The target was a bacterial RelE/StbE family addiction module toxin: MIYEVRYDELALKQLKKMDRATKELIISYIEKNLVGTENPRLKGKPLVRNLADLWRYRVENYRIIAEINGNEITIFILEVEHRSKIYKKS

The starting binder was a nanobody, numbered sequentially along its chain: QVKLEESGGGLVQAGGSLRLSCAASERDSDINRMAWFRQAPGAEREFVAVISWYSGITYYADSVKGRFTISRDNAKVTVYLQMNNLKREDTAVYFCAVQLLGLVSLRPSGFDYWGQGTQVTVSS

Modelled complex:
């Protein structure tokens, strides 16, 4: 099974605010590693312990938060943020 | 809104070459990929080749791999399709398509804007 990718509205808004070089870096990573992959969990790590469908990938100083949906065979790109941002999970 | 203009089609003998061009008029849009599709009479529109706007990564249909080359010129917002060693089965209307950042798919439904097409006819 090969995965498709869909960008969520929030991720699109975040990318729109980035300079061209940063967008190119993040989008190139997604295109190279996630689009059409048979193993979306080959890279990255679970965002939250024991939630295997929420995944994070690192691209230099940025992280990509994704949902891996096995039923739709789709990776949803939820957020792209600079790593320095404080993140707290409930 | 993106408007697309294809050019470069025509009549060519089998074994010959053609180069297609597609210029996009971009207005405040995040182009993710540009692609070529083709449609023979009585057939469904089929994927030919795609290039990622930011990364330059390409993907080809198996039927054209090794014979066709897609490339881009970012400054002109233009995509090209170099078609070598043409065969009669390559006869079709060739359509340029743009995929905005969003759904990343090779199906026609994954593409947001389409050109009107340019005819390629390969004679024996």
């Amino acid at each position: 099974m090969i995965y498709e990718v869909r960008y969520d509205e929030l991720a699109l808004k975040q990318l729109k605010k980035m300079d061209r070089a940063t967008k190119e870096l993040i989008i190139s990573y997604i295109e190279k590693n996630l689009v059409g992959t048979e193993n979306p969990r080959l890279k990255g790590k679970p965002l939250v312990r024991n939630l295997a469908d929420l995944w994070r990938y690192r691209v230099e100083n940025y992280r990509i938060i994704a949902e891996i949906n096995g039923n739709e065979i789709t990776i949803f790109i939820l957020e792209v943020e600079h790593r320095s941002k404080i993140y707290k999970k409930s | 809104q993106v408007k697309l203009e294809e050019s470069g089609g025509g009549l060519v003998q089998a074994g010959g070459s053609l180069r297609l061009s597609c210029a996009a008029s971009e207005r405040d849009s995040d182009i993710n990929r540009m692609a070529w599709f083709r449609q023979a009479p009585g057939a469904e529109r089929e994927f030919v080749a795609v290039i990622s706007w930011y990364s330059g990564i390409t993907y080809y249909a198996d039927s054209v791999k090794g014979r066709f080359t897609i490339s881009r010129d970012n400054a002109k917002v233009t995509v090209y399709l170099q078609m070598n060693n043409l065969k009669r089965e390559d006869t079709a209307v060739y359509f340029c398509a743009v995929q905005l950042l969003g759904l990343v798919s090779l199906r026609p439904s994954g593409f947001d804007y389409w050109g009107q097409g340019t005819q390629v006819t390969v004679s024996s």

Every structure and outcome here was predicted by computation, and none was tested experimentally.

## Mutant 1: G102->Y

The first edit, G102->Y in the binder's CDR3, scored below the starting design. The glycine had formed a backbone-to-backbone hydrogen bond with target Y7, which lies in a strand. With tyrosine there, the binder could not be placed reliably. Backbone pairing brings two chains very close, so a bulky ring may not have fitted. The starting design remained the running best.

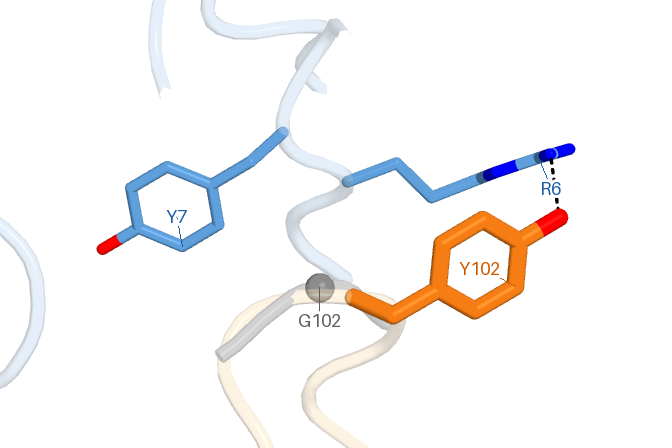
G102->Y beside target R6 and Y7, with the old side chain in gray, the new one in orange and target residues in blue. Only one of the repeated predictions is pictured each time, with dashes for its possible hydrogen bonds; the text counts only contacts that most of the models share.

## Mutant 2: V104->K

Two residues along, V104->K was predicted to diminish binding and was dropped. Valine had paired its backbone with target V5 while nestling against target V5, Y7 and V35. That is a largely nonpolar patch, and lysine probably paid a price for bringing a charge into it, although the mutant gave no trustworthy pose to inspect.

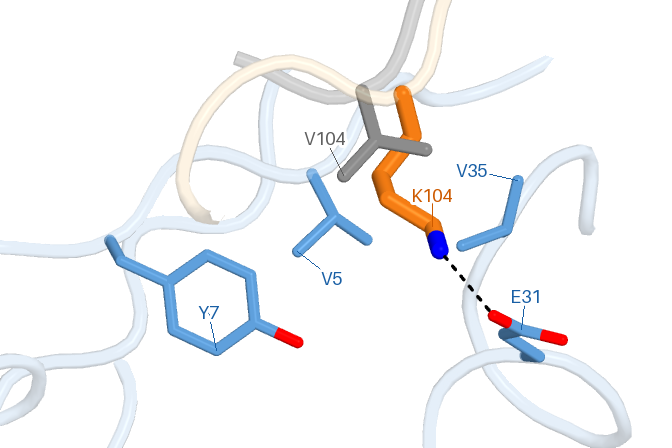
V104->K with target V5, Y7, E31 and V35.

## Mutant 3: L101->M

L101->M, also in CDR3, scored above the starting design and became the running best. Methionine lay against the same target residues as leucine had: Y7, L12 and I27. Its unbranched, flexible side chain may have followed that hydrophobic surface more comfortably.

Polar contacts shifted too. Binder S55 gained a hydrogen bond to target E31, while binder N32 and R33 lost their links to that glutamate, and binder D30 lost its salt bridge to target K23. The contacts alone therefore did not explain the gain.

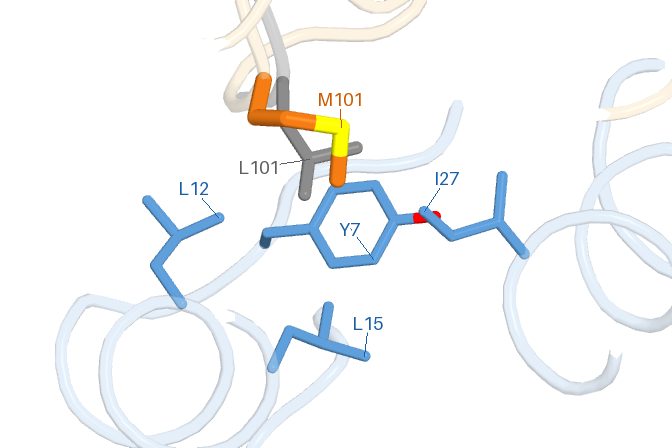
L101->M among target Y7, L12, L15 and I27.

## Mutant 4: S29->D

Over in CDR1, S29->D left predicted binding essentially unchanged and was not kept. Neither serine nor aspartate made lasting contact with the target, so the added charge presumably had little to act on.

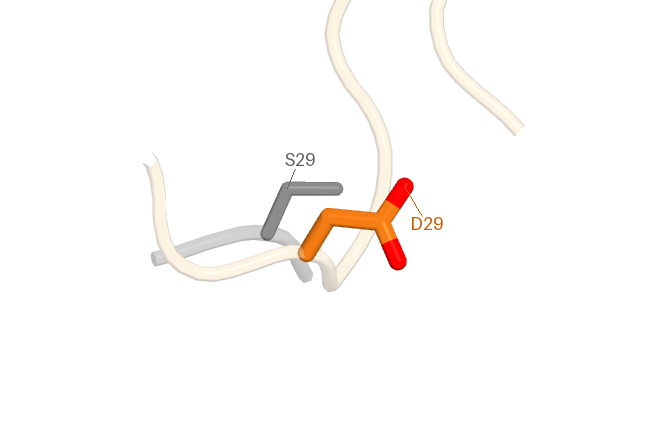
S29->D, with no target residue near enough to be drawn.

## Mutant 5: Y54->F

Removing a hydroxyl in CDR2 through Y54->F gave a mutant that scored below the running best. Both rings rested on target K23, E24 and I27, along a helix, but only tyrosine could hydrogen-bond to K23. Losing that bond was the likely cost, and a new salt bridge between binder D30 and target K16 evidently did not cover it. Tyrosine stayed.

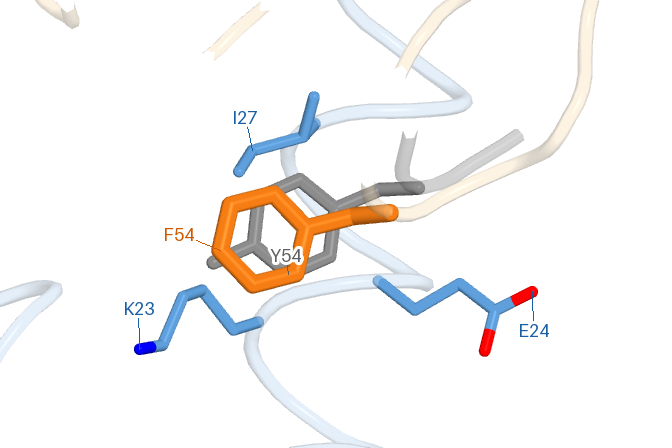
Y54->F against target K23, E24 and I27.

## Mutant 6: Y54->D

At the same position, Y54->D was predicted to diminish binding greatly and was discarded. No dependable arrangement of the complex emerged. You might have expected aspartate to suit target K23, but the edit took away the ring that had covered K23, E24 and I27. It may also have put a negative charge uncomfortably near target E24.

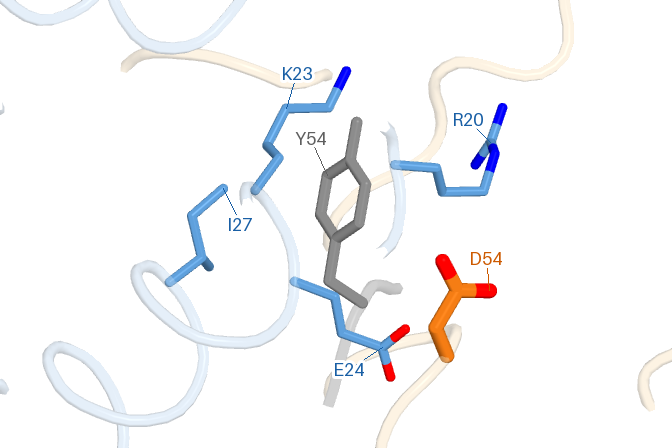
Y54->D with target R20, K23, E24 and I27.

## Mutant 7: W53->L

Next door in CDR2, W53->L scored far above the running best. Tryptophan had made no consistent contact with the target, whereas the leucine formed a hydrogen bond to target R20 through its backbone. In CDR1, binder D30 recovered its salt bridge to target K23, and binder N32 its hydrogen bond to target E31.

Notice that none of these contacts used the leucine side chain. A reasonable inference is that shedding the large indole let the loops settle more snugly against the helix. The running best now carried L101->M + W53->L.

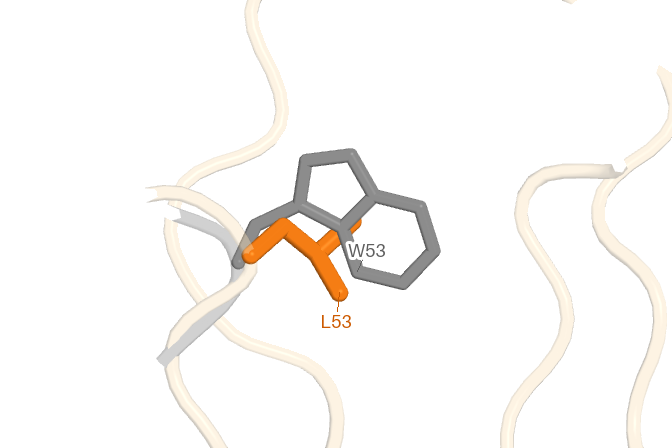
W53->L, with no target residue within drawing distance.

## Mutant 8: Y54->F

Y54->F came up again, now beside L53, and was once more predicted to diminish binding. Phenylalanine preserved the packing against target R20, K23, E24 and I27 but gave up the hydrogen bond to K23. The recently recovered contacts of binder D30 and N32 also vanished. The hydroxyl thus appeared to matter in both backgrounds, and tyrosine was retained.

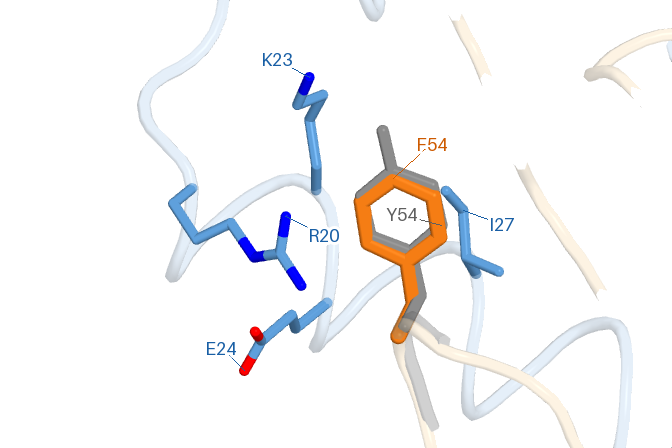
Y54->F alongside target R20, K23, E24 and I27.

## Mutant 9: N32->G

The CDR1 edit N32->G scored below the running best and was set aside. Asparagine had hydrogen-bonded to target E31, and glycine had no side chain to do so. Binder R33 picked up a salt bridge with E31, but binder V104 lost its packing against target Y7. The missing hydrogen bond, perhaps together with a floppier loop, seemed to outweigh the new charge pair.

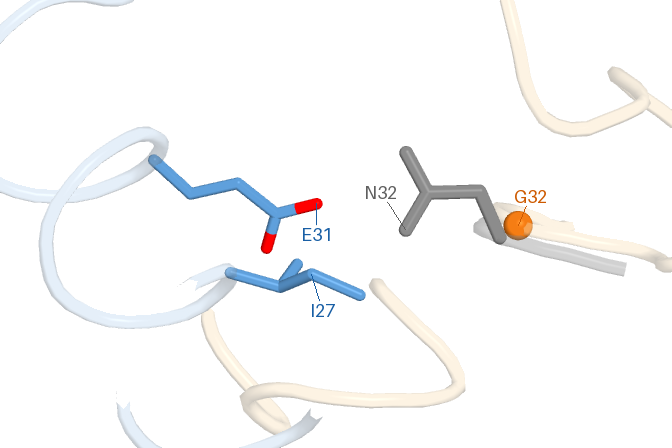
N32->G near target I27 and E31.

## Mutant 10: L103->F

Back in CDR3, L103->F scored about level with the running best, so leucine stayed. Leucine had leaned on target R6, and phenylalanine reached target E4 as well. Why did the extra contact not help? Possibly these charged side chains offered a ring little hydrophobic surface to bury.

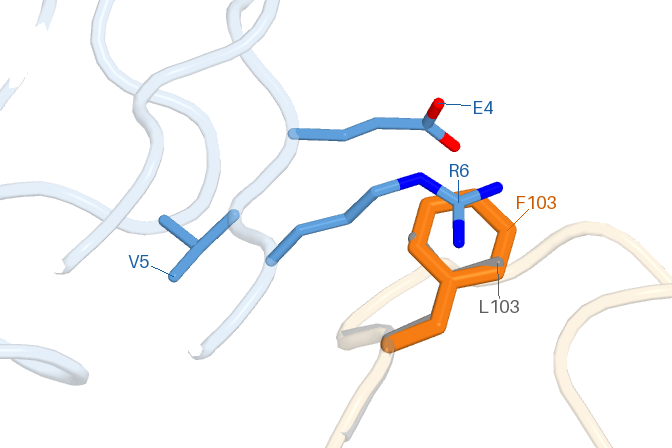
L103->F beside target E4, V5 and R6.

## Mutant 11: Y54->R

With Y54->R, the design fell far below the running best, and the edit was rejected. Tyrosine's packing and hydrogen bond along the helix gave way to an uncertain pose. Arginine could in principle have paired with target E24, but target R20 and K23 probably repelled it. Since either charge had fared much worse than tyrosine, and phenylalanine less badly, the site seemed to favor a neutral aromatic ring.

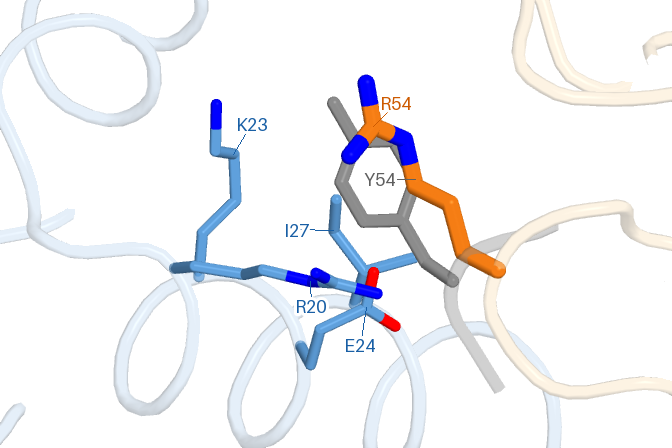
Y54->R with target R20, K23, E24 and I27.

## Mutant 12: M101->W

M101->W in CDR3 was predicted to diminish binding sharply, and methionine was kept. It had fitted against target Y7, L12 and I27, whereas the tryptophan mutant found no convincing position on the target. Leucine and methionine had both been accommodated here, so the trouble was probably the size and rigidity of the indole.

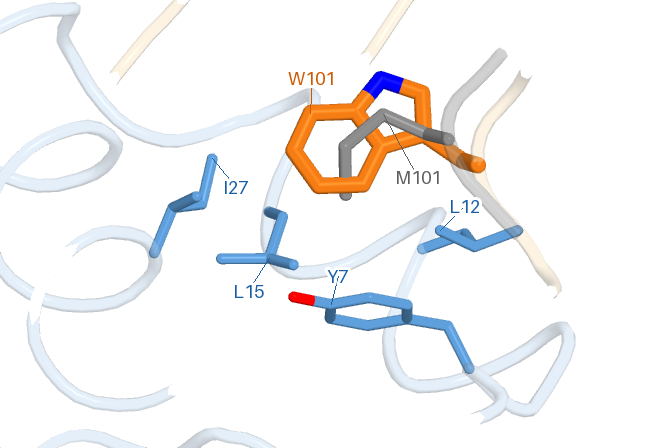
M101->W among target Y7, L12, L15 and I27.

## Mutant 13: S105->D

Further along CDR3, S105->D scored far below the running best and went no further. Serine had hydrogen-bonded to target E4, while aspartate held no stable contact, plausibly because the two carboxylates repelled each other.

The disturbance spread. Target Y7 lost both its backbone bond with binder G102 and its packing with binder M101, and binder Y54 lost its hydrogen bond to target K23. New contacts appeared, from binder R33 and S55 to target E31 and from binder M101 to target L15, but they apparently could not compensate.

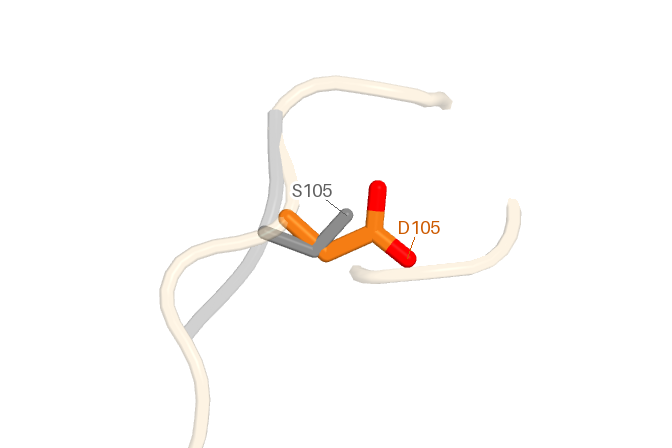
S105->D, with the old binder overlaid on the new pose and no target residue close enough to be drawn.

## Mutant 14: S52->R

In CDR2, S52->R was predicted to diminish binding substantially and was dropped. Serine had hydrogen-bonded to target E31, but with arginine the binder's placement became unreliable. A salt bridge might have looked attractive on paper. Where a short serine already reached the glutamate, though, there was probably too little room for so long a side chain.

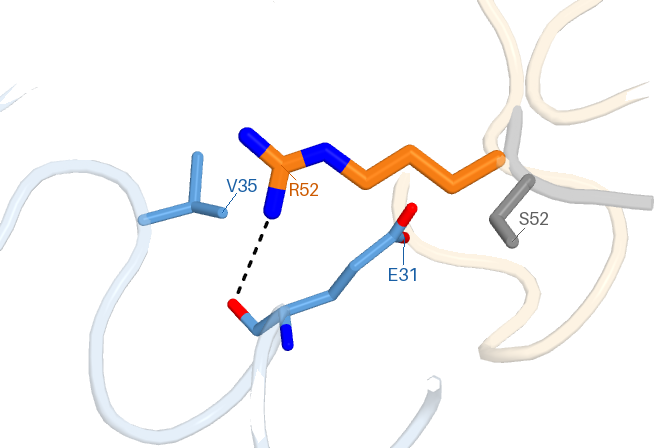
S52->R near target E31 and V35.

## Mutant 15: S55->R

S55->R, in the same loop, landed far below the running best, which again stood. This serine had sat against target S28 and hydrogen-bonded to target E31. The mutant yielded no well-defined complex, so the cause could only be inferred: crowding against the helix, perhaps with repulsion from target K32.

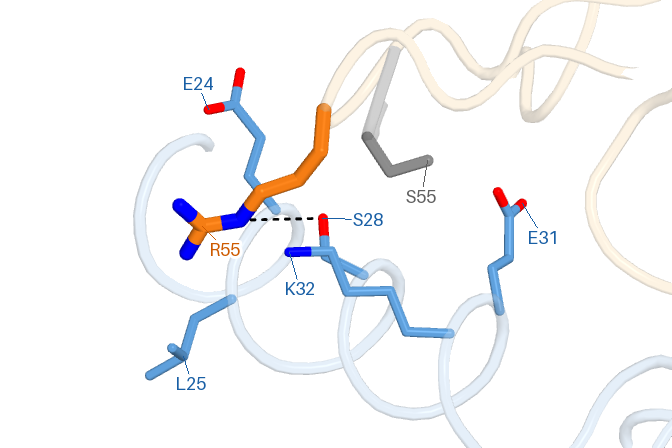
S55->R with target E24, L25, S28, E31 and K32.

## Mutant 16: G102->M

The CDR3 edit G102->M scored far below the running best and was not adopted. Glycine had paired its backbone with target Y7, and methionine, like tyrosine earlier, left no credible pose. With both a flexible chain and a rigid ring disfavored, the position likely depended on glycine's small size or its unusual backbone freedom.

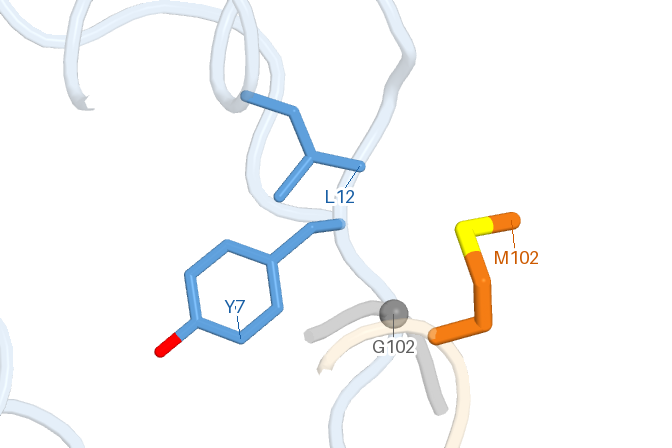
G102->M beside target Y7 and L12.

## The design and its target

The best design overall carried L101->M + W53->L and scored far above the start, with a confidently predicted interface. Its sequence was: QVKLEESGGGLVQAGGSLRLSCAASERDSDINRMAWFRQAPGAEREFVAVISLYSGITYYADSVKGRFTISRDNAKVTVYLQMNNLKREDTAVYFCAVQLMGLVSLRPSGFDYWGQGTQVTVSS

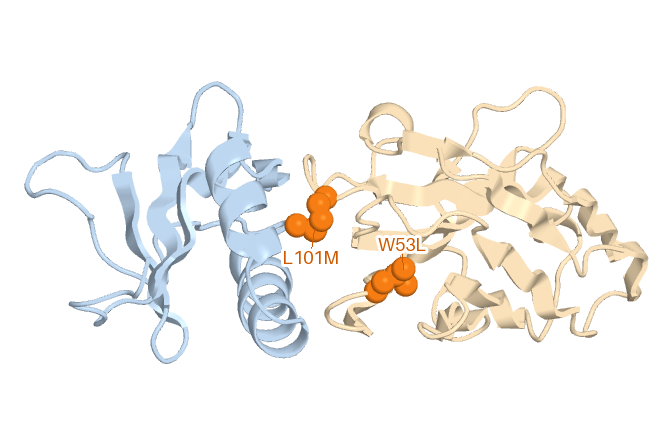
The whole final complex, with the target in pale blue, the binder in pale orange and the side chains from L101->M + W53->L as orange spheres.

So what did this target want from a binder? Along its strand, the predictions favored a CDR3 that paired backbone to backbone, with glycine at binder position 102 facing target Y7 and a compact, nonpolar valine at 104 facing target V5. Position 101 suited a medium-sized hydrophobic side chain, with methionine the best of those tried. A small, neutral hydrogen-bond donor at 105 suited target E4, which also formed a salt bridge with the unedited binder R107.

Along the target's helix, the predictions favored tyrosine at binder position 54, apparently for both its ring and its hydroxyl, and leucine over tryptophan at 53. Around target E31, they preferred the binder's small polar N32, S52 and S55. Binder positions 29 and 103 tolerated the one edit each received.

The changes to avoid, by these predictions, were large side chains at binder position 102, tryptophan at 101, arginine at 52 or 55, glycine at 32, either charge at 54, lysine at 104 and aspartate at 105. Even on this highly charged surface, the predictions favored close fit and neutral hydrogen-bonding groups over added charge.